Researcher: The target is a DUF3168 domain-containing protein from Methanosarcinaceae, possibly just one domain of it.

Target sequence: MTSVHGALRNLLLQDSSVADLISDRIYPLRLPLDCQMPAISIHKISNPIDHVTGFATPRYQFSCWSGTYAQVQQLSDAVIECLNRYKGVADGNPIKQIAYLDSHDAIEDGSGIFHIPIDFKIIHMR

Starting minibinder: MSPRERKRLERAHYRAQDRYFATFNEWKALRGGGVEPSPELEARLAFWRRLMFRLLLIGKADRQ

A model of the two together, with the target as the first chain:
């Protein structure tokens, strides 16, 4: 059984629309120095726990990266489609719901690389 | 480049990414609270984004 982080990574890698774009380029926290594009990086932003029910509701940020606007939009749409409607058991983790929270429009600012951060709430039993 | 130089580049790249995300989440929190981020904050955000990608591109060129 993997962690919730690992389960989310595997959900994305099993989705053909995501995998066709990024291959296996999903990374915790940081892109590697020579990272090819497009790619995804993942941050756990918070992990509040309901003391009555025992459910955890972590907030995860999935950052989509690409050298083109079109590709980063395509990747972000695929990530949202893959995760937003998910409920089930992911790598032994019972997930009650993955809920899309928000995303930011693509950020480039003259860097040559586009970034779309996407936030989800994951509702699961610890 | 030498393995030591590549390791230094990697550390600088990671620092720039950490700074980018810290700055981005600060920017996002201000907007979420109804506060317009300053031009200085926006400039810092752009600076860290540009630096991390410059370092990434140097690393890609070295791989070849």
């Amino acid at each position: 059984m993997t962690s919730v982080h690992g389960a989310l990574r595997n959900l994305l890698l099993q989705d053909s629309s995501v995998a066709d774009l990024i291959s296996d380029r999903i990374y915790p926290l940081r892109l590697p120095l020579d990272c090819q594009m497009p790619a995804i990086s993942i941050h756990k932003i918070s992990n509040p726990i309901d003391h009555v029910t025992g459910f955890a509701t972590p907030r995860y940020q999935f950052s989509c990266w690409s050298g083109t606007y079109a590709q980063v939009q395509q990747l972000s749409d695929a990530v949202i489609e893959c995760l937003n409607r998910y409920k089930g058991v992911a790598d032994g983790n019972p997930i009650k719901q993955i809920a899309y929270l928000d995303s930011h429009d693509a950020i480039e600012d003259g860097s040559g690389i586009f970034h779309i951060p996407i936030d989800f709430k994951i509702i699961h039993m610890r | 480049m030498s393995p030591r130089e590549r390791k230094r580049l990697e550390r600088a790249h990671y620092r720039a990414q950490d700074r980018y995300f810290a700055t981005f989440n600060e920017w996002k929190a201000l907007r979420g609270g109804g506060v317009e981020p300053s031009p200085e904050l926006e400039a810092r955000l752009a600076f860290w984004r540009r630096l991390m990608f410059r370092l990434l591109l140097i690393g890609k060129a070295d791989r070849q």

Where does the binder sit?

Modeller: Its two helices cover target strands bearing H43, W65 and H115, plus loops around target L33 and I113. All structures and binding changes here are computed predictions, not laboratory measurements.

Researcher: Is the mutant with binder changes Y14H and R63M predicted to be stronger, weaker or unchanged?

Modeller: About unchanged, so the start remains the running best. Histidine rests against target R30 as tyrosine did. Methionine still touches target D34 but gives up the salt bridge, which suggests that bridge is dispensable.

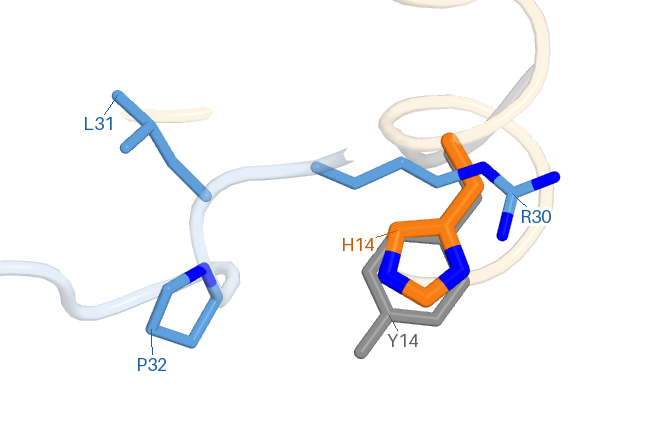
Y14H beside target R30, L31 and P32, with the old side chain gray, the new one orange and target residues blue. Only one of the repeated predictions is pictured each time, with dashes for its possible hydrogen bonds; only those that persist from model to model count as bonds in the text.

Researcher: Does L56F lose predicted affinity?

Modeller: No, it gains predicted affinity and becomes the running best. In helix 2, leucine only grazed the target, whereas phenylalanine lies against target M37 and I113. The larger ring probably fills hydrophobic space, outweighing losses elsewhere, such as binder R6's salt bridge to target D34.

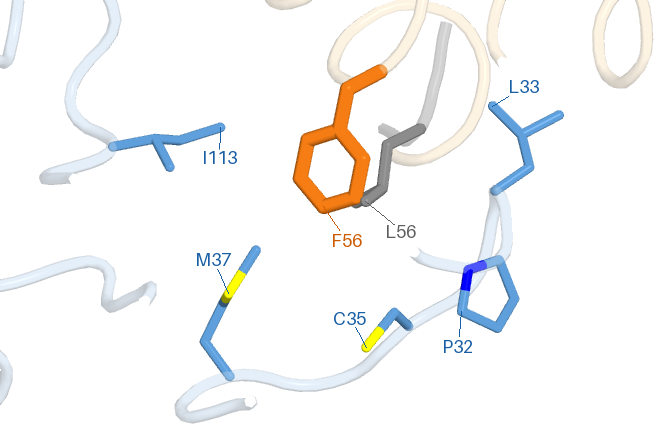
L56F with target P32, L33, C35, M37 and I113.

Researcher: Would Y20Q with K28H loosen the modelled grip?

Modeller: Yes, it is predicted to loosen, so neither is kept. In helix 1, position 20 loses its hydrogen bond and packing with target H115. Position 28 trades salt bridges to target D102 and D119 for a hydrogen bond to D102, as expected of a shorter, mostly neutral residue. Either loss could be responsible.

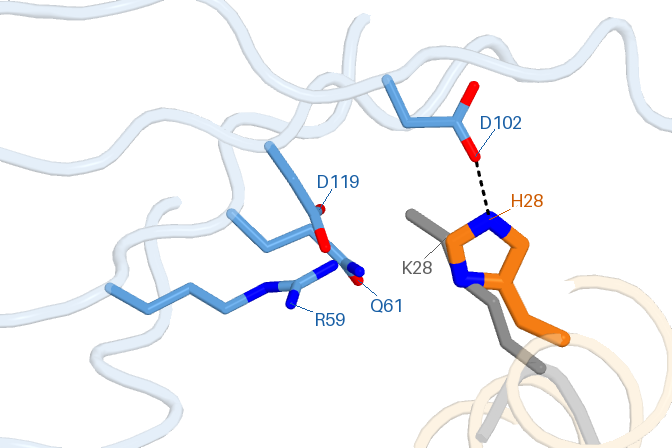
K28H with target R59, D102 and D119.

Researcher: Do F21V and F53M disrupt the predicted association?

Modeller: Yes, predicted association weakens, and the running best stands. Binder F21 spanned target H43, S63, W65 and H115, while valine reaches only H43. Methionine at 53 retains target W65, S111 and I113, so the small valine is the likelier cause, though it isn't isolated.

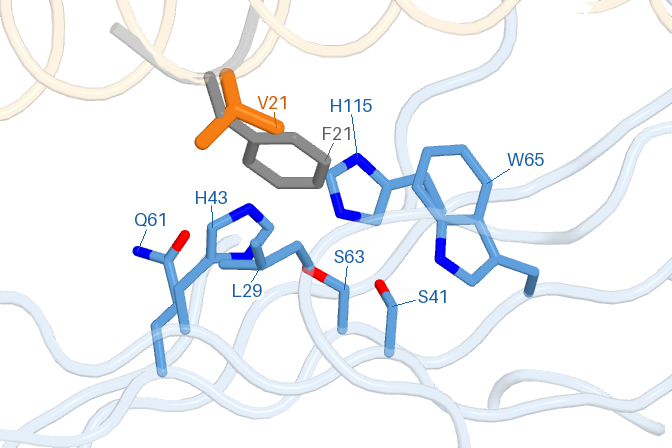
F21V with target H43, S63, W65 and H115.

Researcher: Do E10V, H13Q and K28E improve predicted recognition?

Modeller: No, it is predicted to worsen, and none carries forward. Valine and glutamine both touch target L33, with glutamine also hydrogen-bonding to its backbone. Glutamate at 28 gains a hydrogen bond to target H104 but puts negative charge beside target D102 and D119, plausibly turning attraction into repulsion.

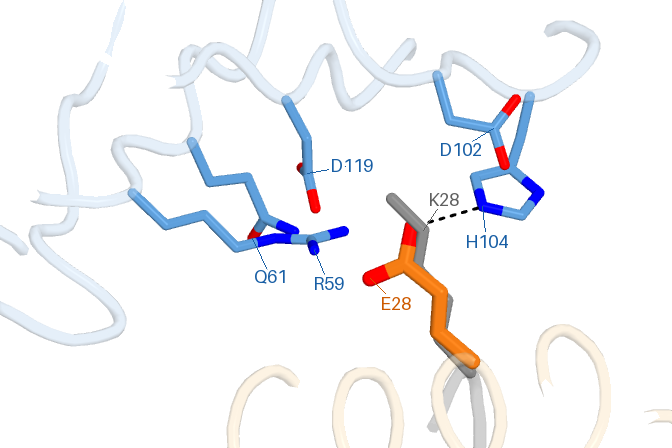
K28E with target D102, H104 and D119.

Researcher: How does computed binding shift, if at all, with L9G, K28P and F53M?

Modeller: Computed binding falls sharply, so the mutant is dropped. The original residues met target L33, the D102 region and the W65 region, respectively. The mutant cannot be placed reliably, leaving its contacts unknown. Glycine and proline both tend to destabilize helices, so helix 1 may suffer.

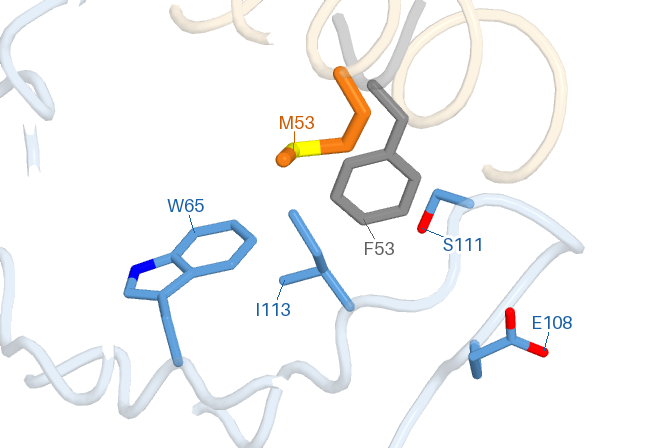
F53M with target W65, S111 and I113.

Researcher: Is Q17D predicted to bind more strongly, more weakly or the same?

Modeller: More weakly in the prediction, so glutamine stays. Aspartate still touches target R30 but loses the hydrogen bond to target L31's backbone, probably because it is shorter and lacks an amide donor. Neighbouring binder D18 also loses its salt bridge to target R30.

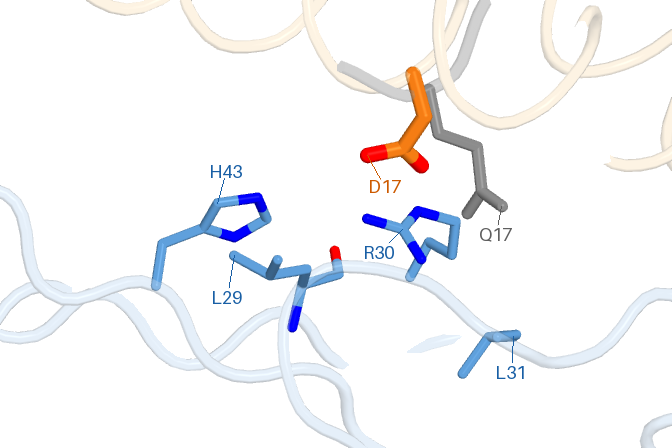
Q17D with target R30 and L31.

Researcher: Does F21P lose predicted affinity?

Modeller: Yes, the predicted loss is large, and the change is discarded. Phenylalanine covered the strands around target H43 and W65, but with proline no dependable arrangement emerges. Proline lacks the backbone hydrogen a helix needs and may distort helix 1.

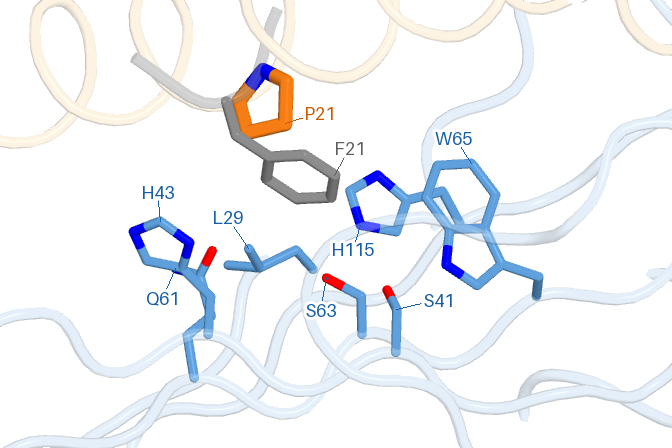
F21P with target H43, S63, W65 and H115.

Researcher: Would G59W be expected to lose grip?

Modeller: Yes, the expected grip loosens, so glycine remains. Glycine in helix 2 hardly reached target L33, while tryptophan hydrogen-bonds to that residue's backbone and leans on it and target D34. Binder R6 loses its contact with target L33, but the contacts don't clearly explain the decline.

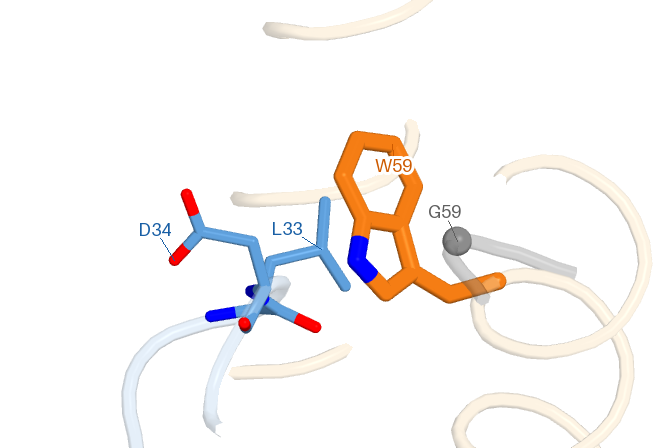
G59W with target L33 and D34.

Researcher: Do L9Y, Y14E and F21N disrupt modelled association?

Modeller: Yes, modelled association suffers, and all are set aside. Tyrosine at 9 only brushes target L33, where leucine packed, and glutamate at 14 still meets target R30. Asparagine at 21, like valine earlier, keeps only target H43. Reduced nonpolar coverage at 9 or 21 may be the cost.

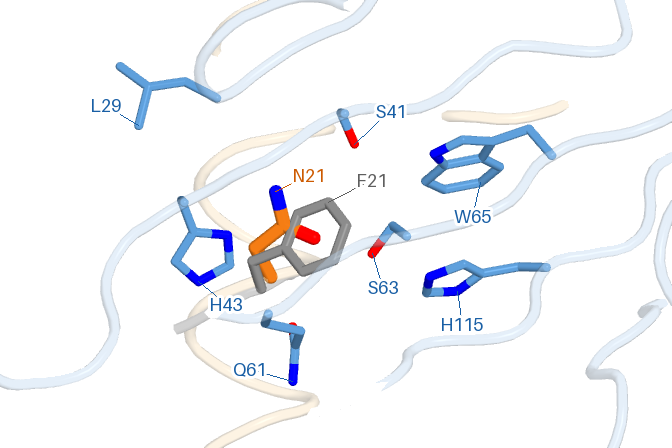
F21N with target H43, S63, W65 and H115.

Researcher: Does F24H improve computed recognition?

Modeller: No, computed recognition is far worse, so phenylalanine stays. From helix 1 it lay against target I107 and P117, whereas histidine retains only P117. This nonpolar patch seems poorly suited to a smaller, polar ring.

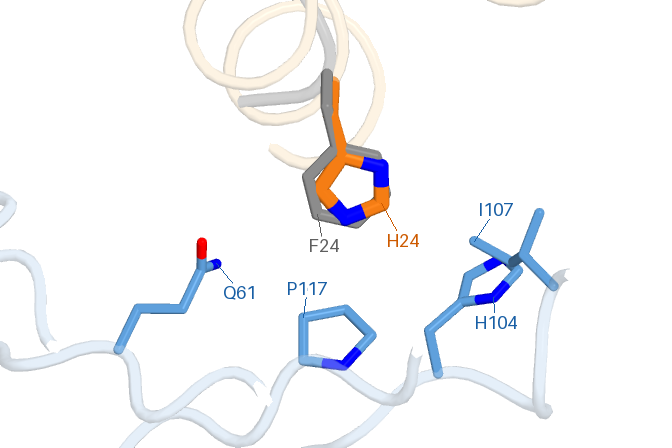
F24H with target H104, I107 and P117.

Researcher: Which way, if any, does predicted binding move with R6W, H13Y and N25Q?

Modeller: Predicted binding rises, and these join L56F in the running best. Position 6 adds target D34 to its L33 contact. Position 13 extends from target L33 to L31 and P32, hydrogen-bonding to the L31 backbone. Position 25 keeps its hydrogen bond to target Q61 and now reaches target I45. Broader coverage probably helps, but no single change can take the credit.

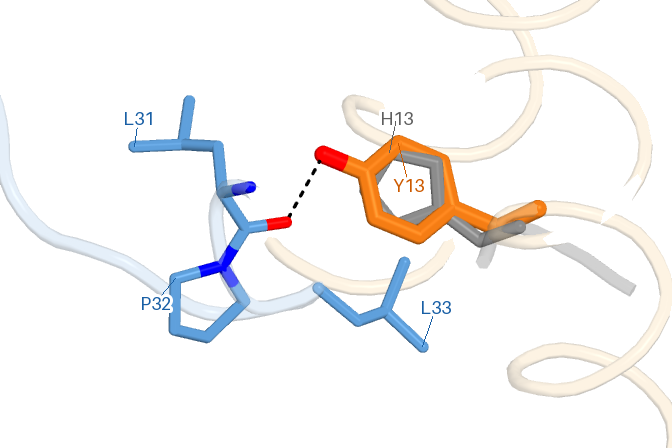
H13Y with target L31, P32 and L33.

Researcher: Where does the prediction put E10D: stronger, weaker or unchanged?

Modeller: It is predicted to be much weaker, so glutamate is retained. Glutamate only skimmed target L33. Aspartate forms a salt bridge with target R30, while binder D18 loses its own and binder Y14 leaves target P32. The new pairing may pull R30 out of a more useful arrangement.

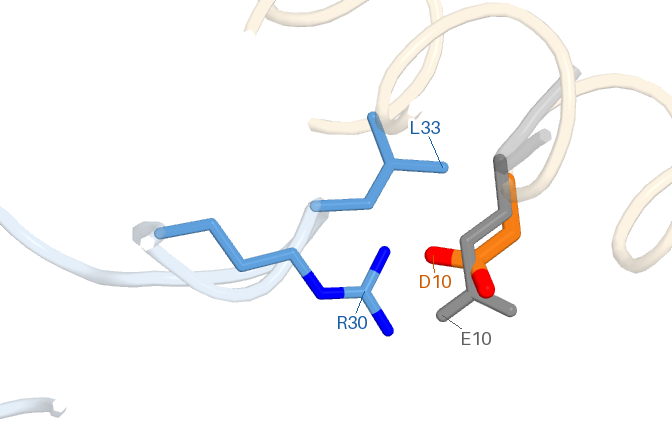
E10D with target R30 and L33.

Researcher: Do L57I and R63N cost predicted affinity?

Modeller: Yes, predicted affinity drops, and neither is adopted. Position 57 meets target I113 with either side chain, and position 63 stays at the fringe of target D34. The contacts leave this result unexplained.

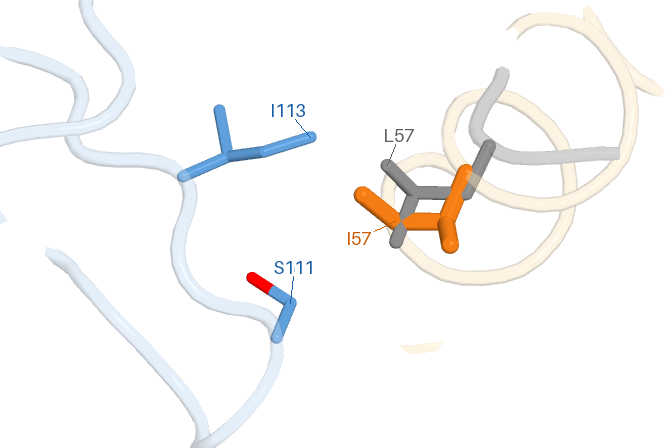
L57I with target S111 and I113.

Researcher: Would Y14W, D18E and L57K loosen the computed grip?

Modeller: Yes, the computed grip loosens greatly, and the running best holds. Tryptophan keeps target R30 but loses P32, and glutamate at 18 loses the salt bridge to target R30 despite its unchanged charge. Lysine exchanges packing against target I113 for a hydrogen bond to target S111's backbone. Any of these could contribute.

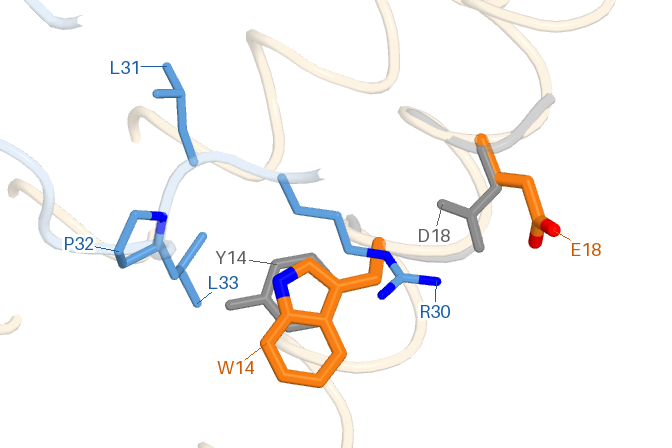
Y14W and D18E with target R30, L31, P32 and L33.

Researcher: Do F21M and M52F disrupt predicted association?

Modeller: No, predicted association strengthens, and both enter the running best. Methionine at 21 loses target S63 but keeps H43, W65 and H115, suggesting that a long nonpolar chain can substitute for the ring. Position 52 still meets target W65, now ring against ring. Binder Y20 also regains target W65, while binder R49 loses its salt bridge to target D109. Either change could drive the gain.

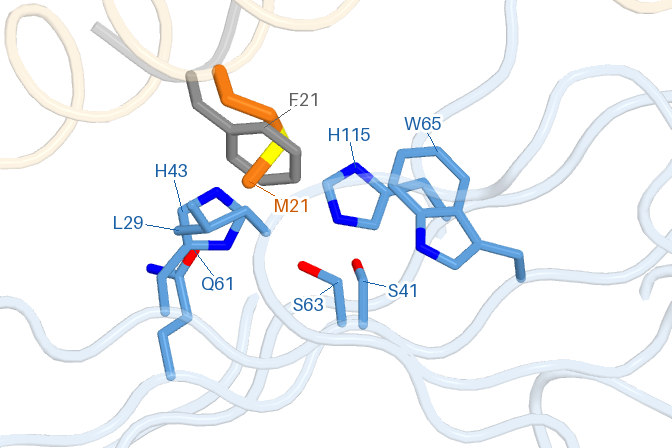
F21M with target H43, S63, W65 and H115.

Researcher: Does Y14A improve modelled recognition?

Modeller: No, modelled recognition worsens, so tyrosine stays. Alanine still touches target R30 but loses P32, probably because a methyl group cannot span the loop as the ring does.

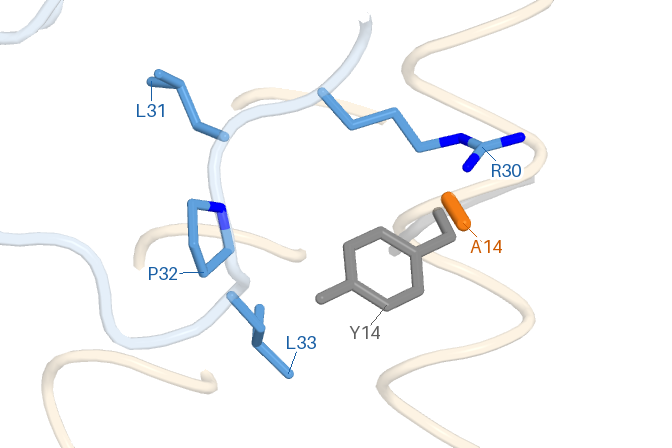
Y14A with target R30 and P32.

Researcher: How does expected binding respond to F53R, L55I and L57V?

Modeller: Expected binding drops steeply, and none is kept. Arginine gains a salt bridge to target D109 but loses W65. Valine loses target I113 and scarcely reaches S111, while position 55 remains marginal to target L33. The charge pair apparently cannot repay the lost hydrophobic packing, though the changes aren't separated.

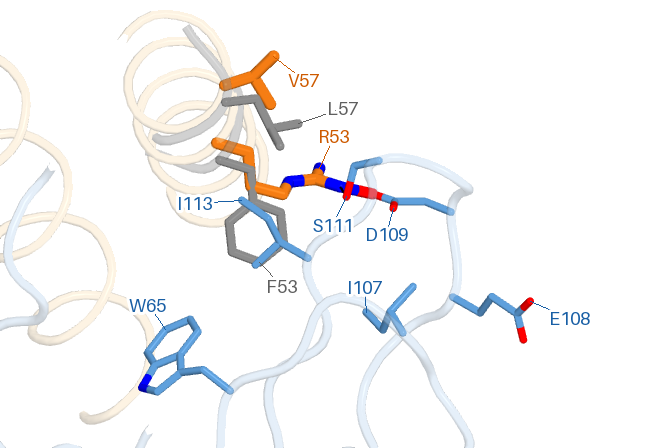
F53R and L57V with target W65, D109, S111 and I113.

Researcher: Which design is best overall?

Modeller: The one carrying R6W, H13Y, F21M, N25Q, M52F and L56F. It is predicted to bind far better than the start, with a confidently modelled interface.

Its sequence: MSPREWKRLERAYYRAQDRYMATFQEWKALRGGGVEPSPELEARLAFWRRLFFRLFLIGKADRQ

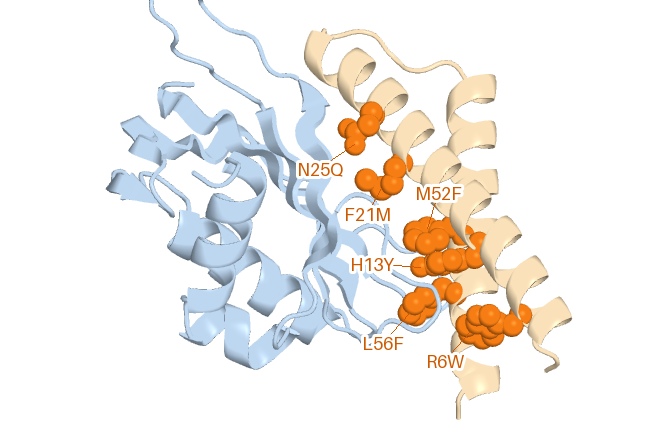
The final complex, with the target pale blue, the binder pale orange and side chains that differ from the start as orange spheres.

Researcher: What does this target want from a binder?

Modeller: The predictions favor broad hydrophobic coverage. Single changes support binder F56 against target M37 and I113, binder F24 against target I107 and P117, and binder Y14 across target R30 and P32. Grouped changes suggest a long nonpolar residue at binder position 21, aromatics at 52 and 53 around target W65, and leucine at 57. Binder W6, Y13 and Q25 are favored as a set.

Among polar contacts, the predictions favor binder Q17 bonding to target L31's backbone and, less directly, binder D18 pairing with target R30 and binder K28 with target D102 and D119.

They disfavor proline within helix 1, small or polar replacements on the hydrophobic face, and probably negative charge at 28. An added contact is no guarantee of improvement: E10D and G59W each make a new one while displacing others, and both lower predicted binding.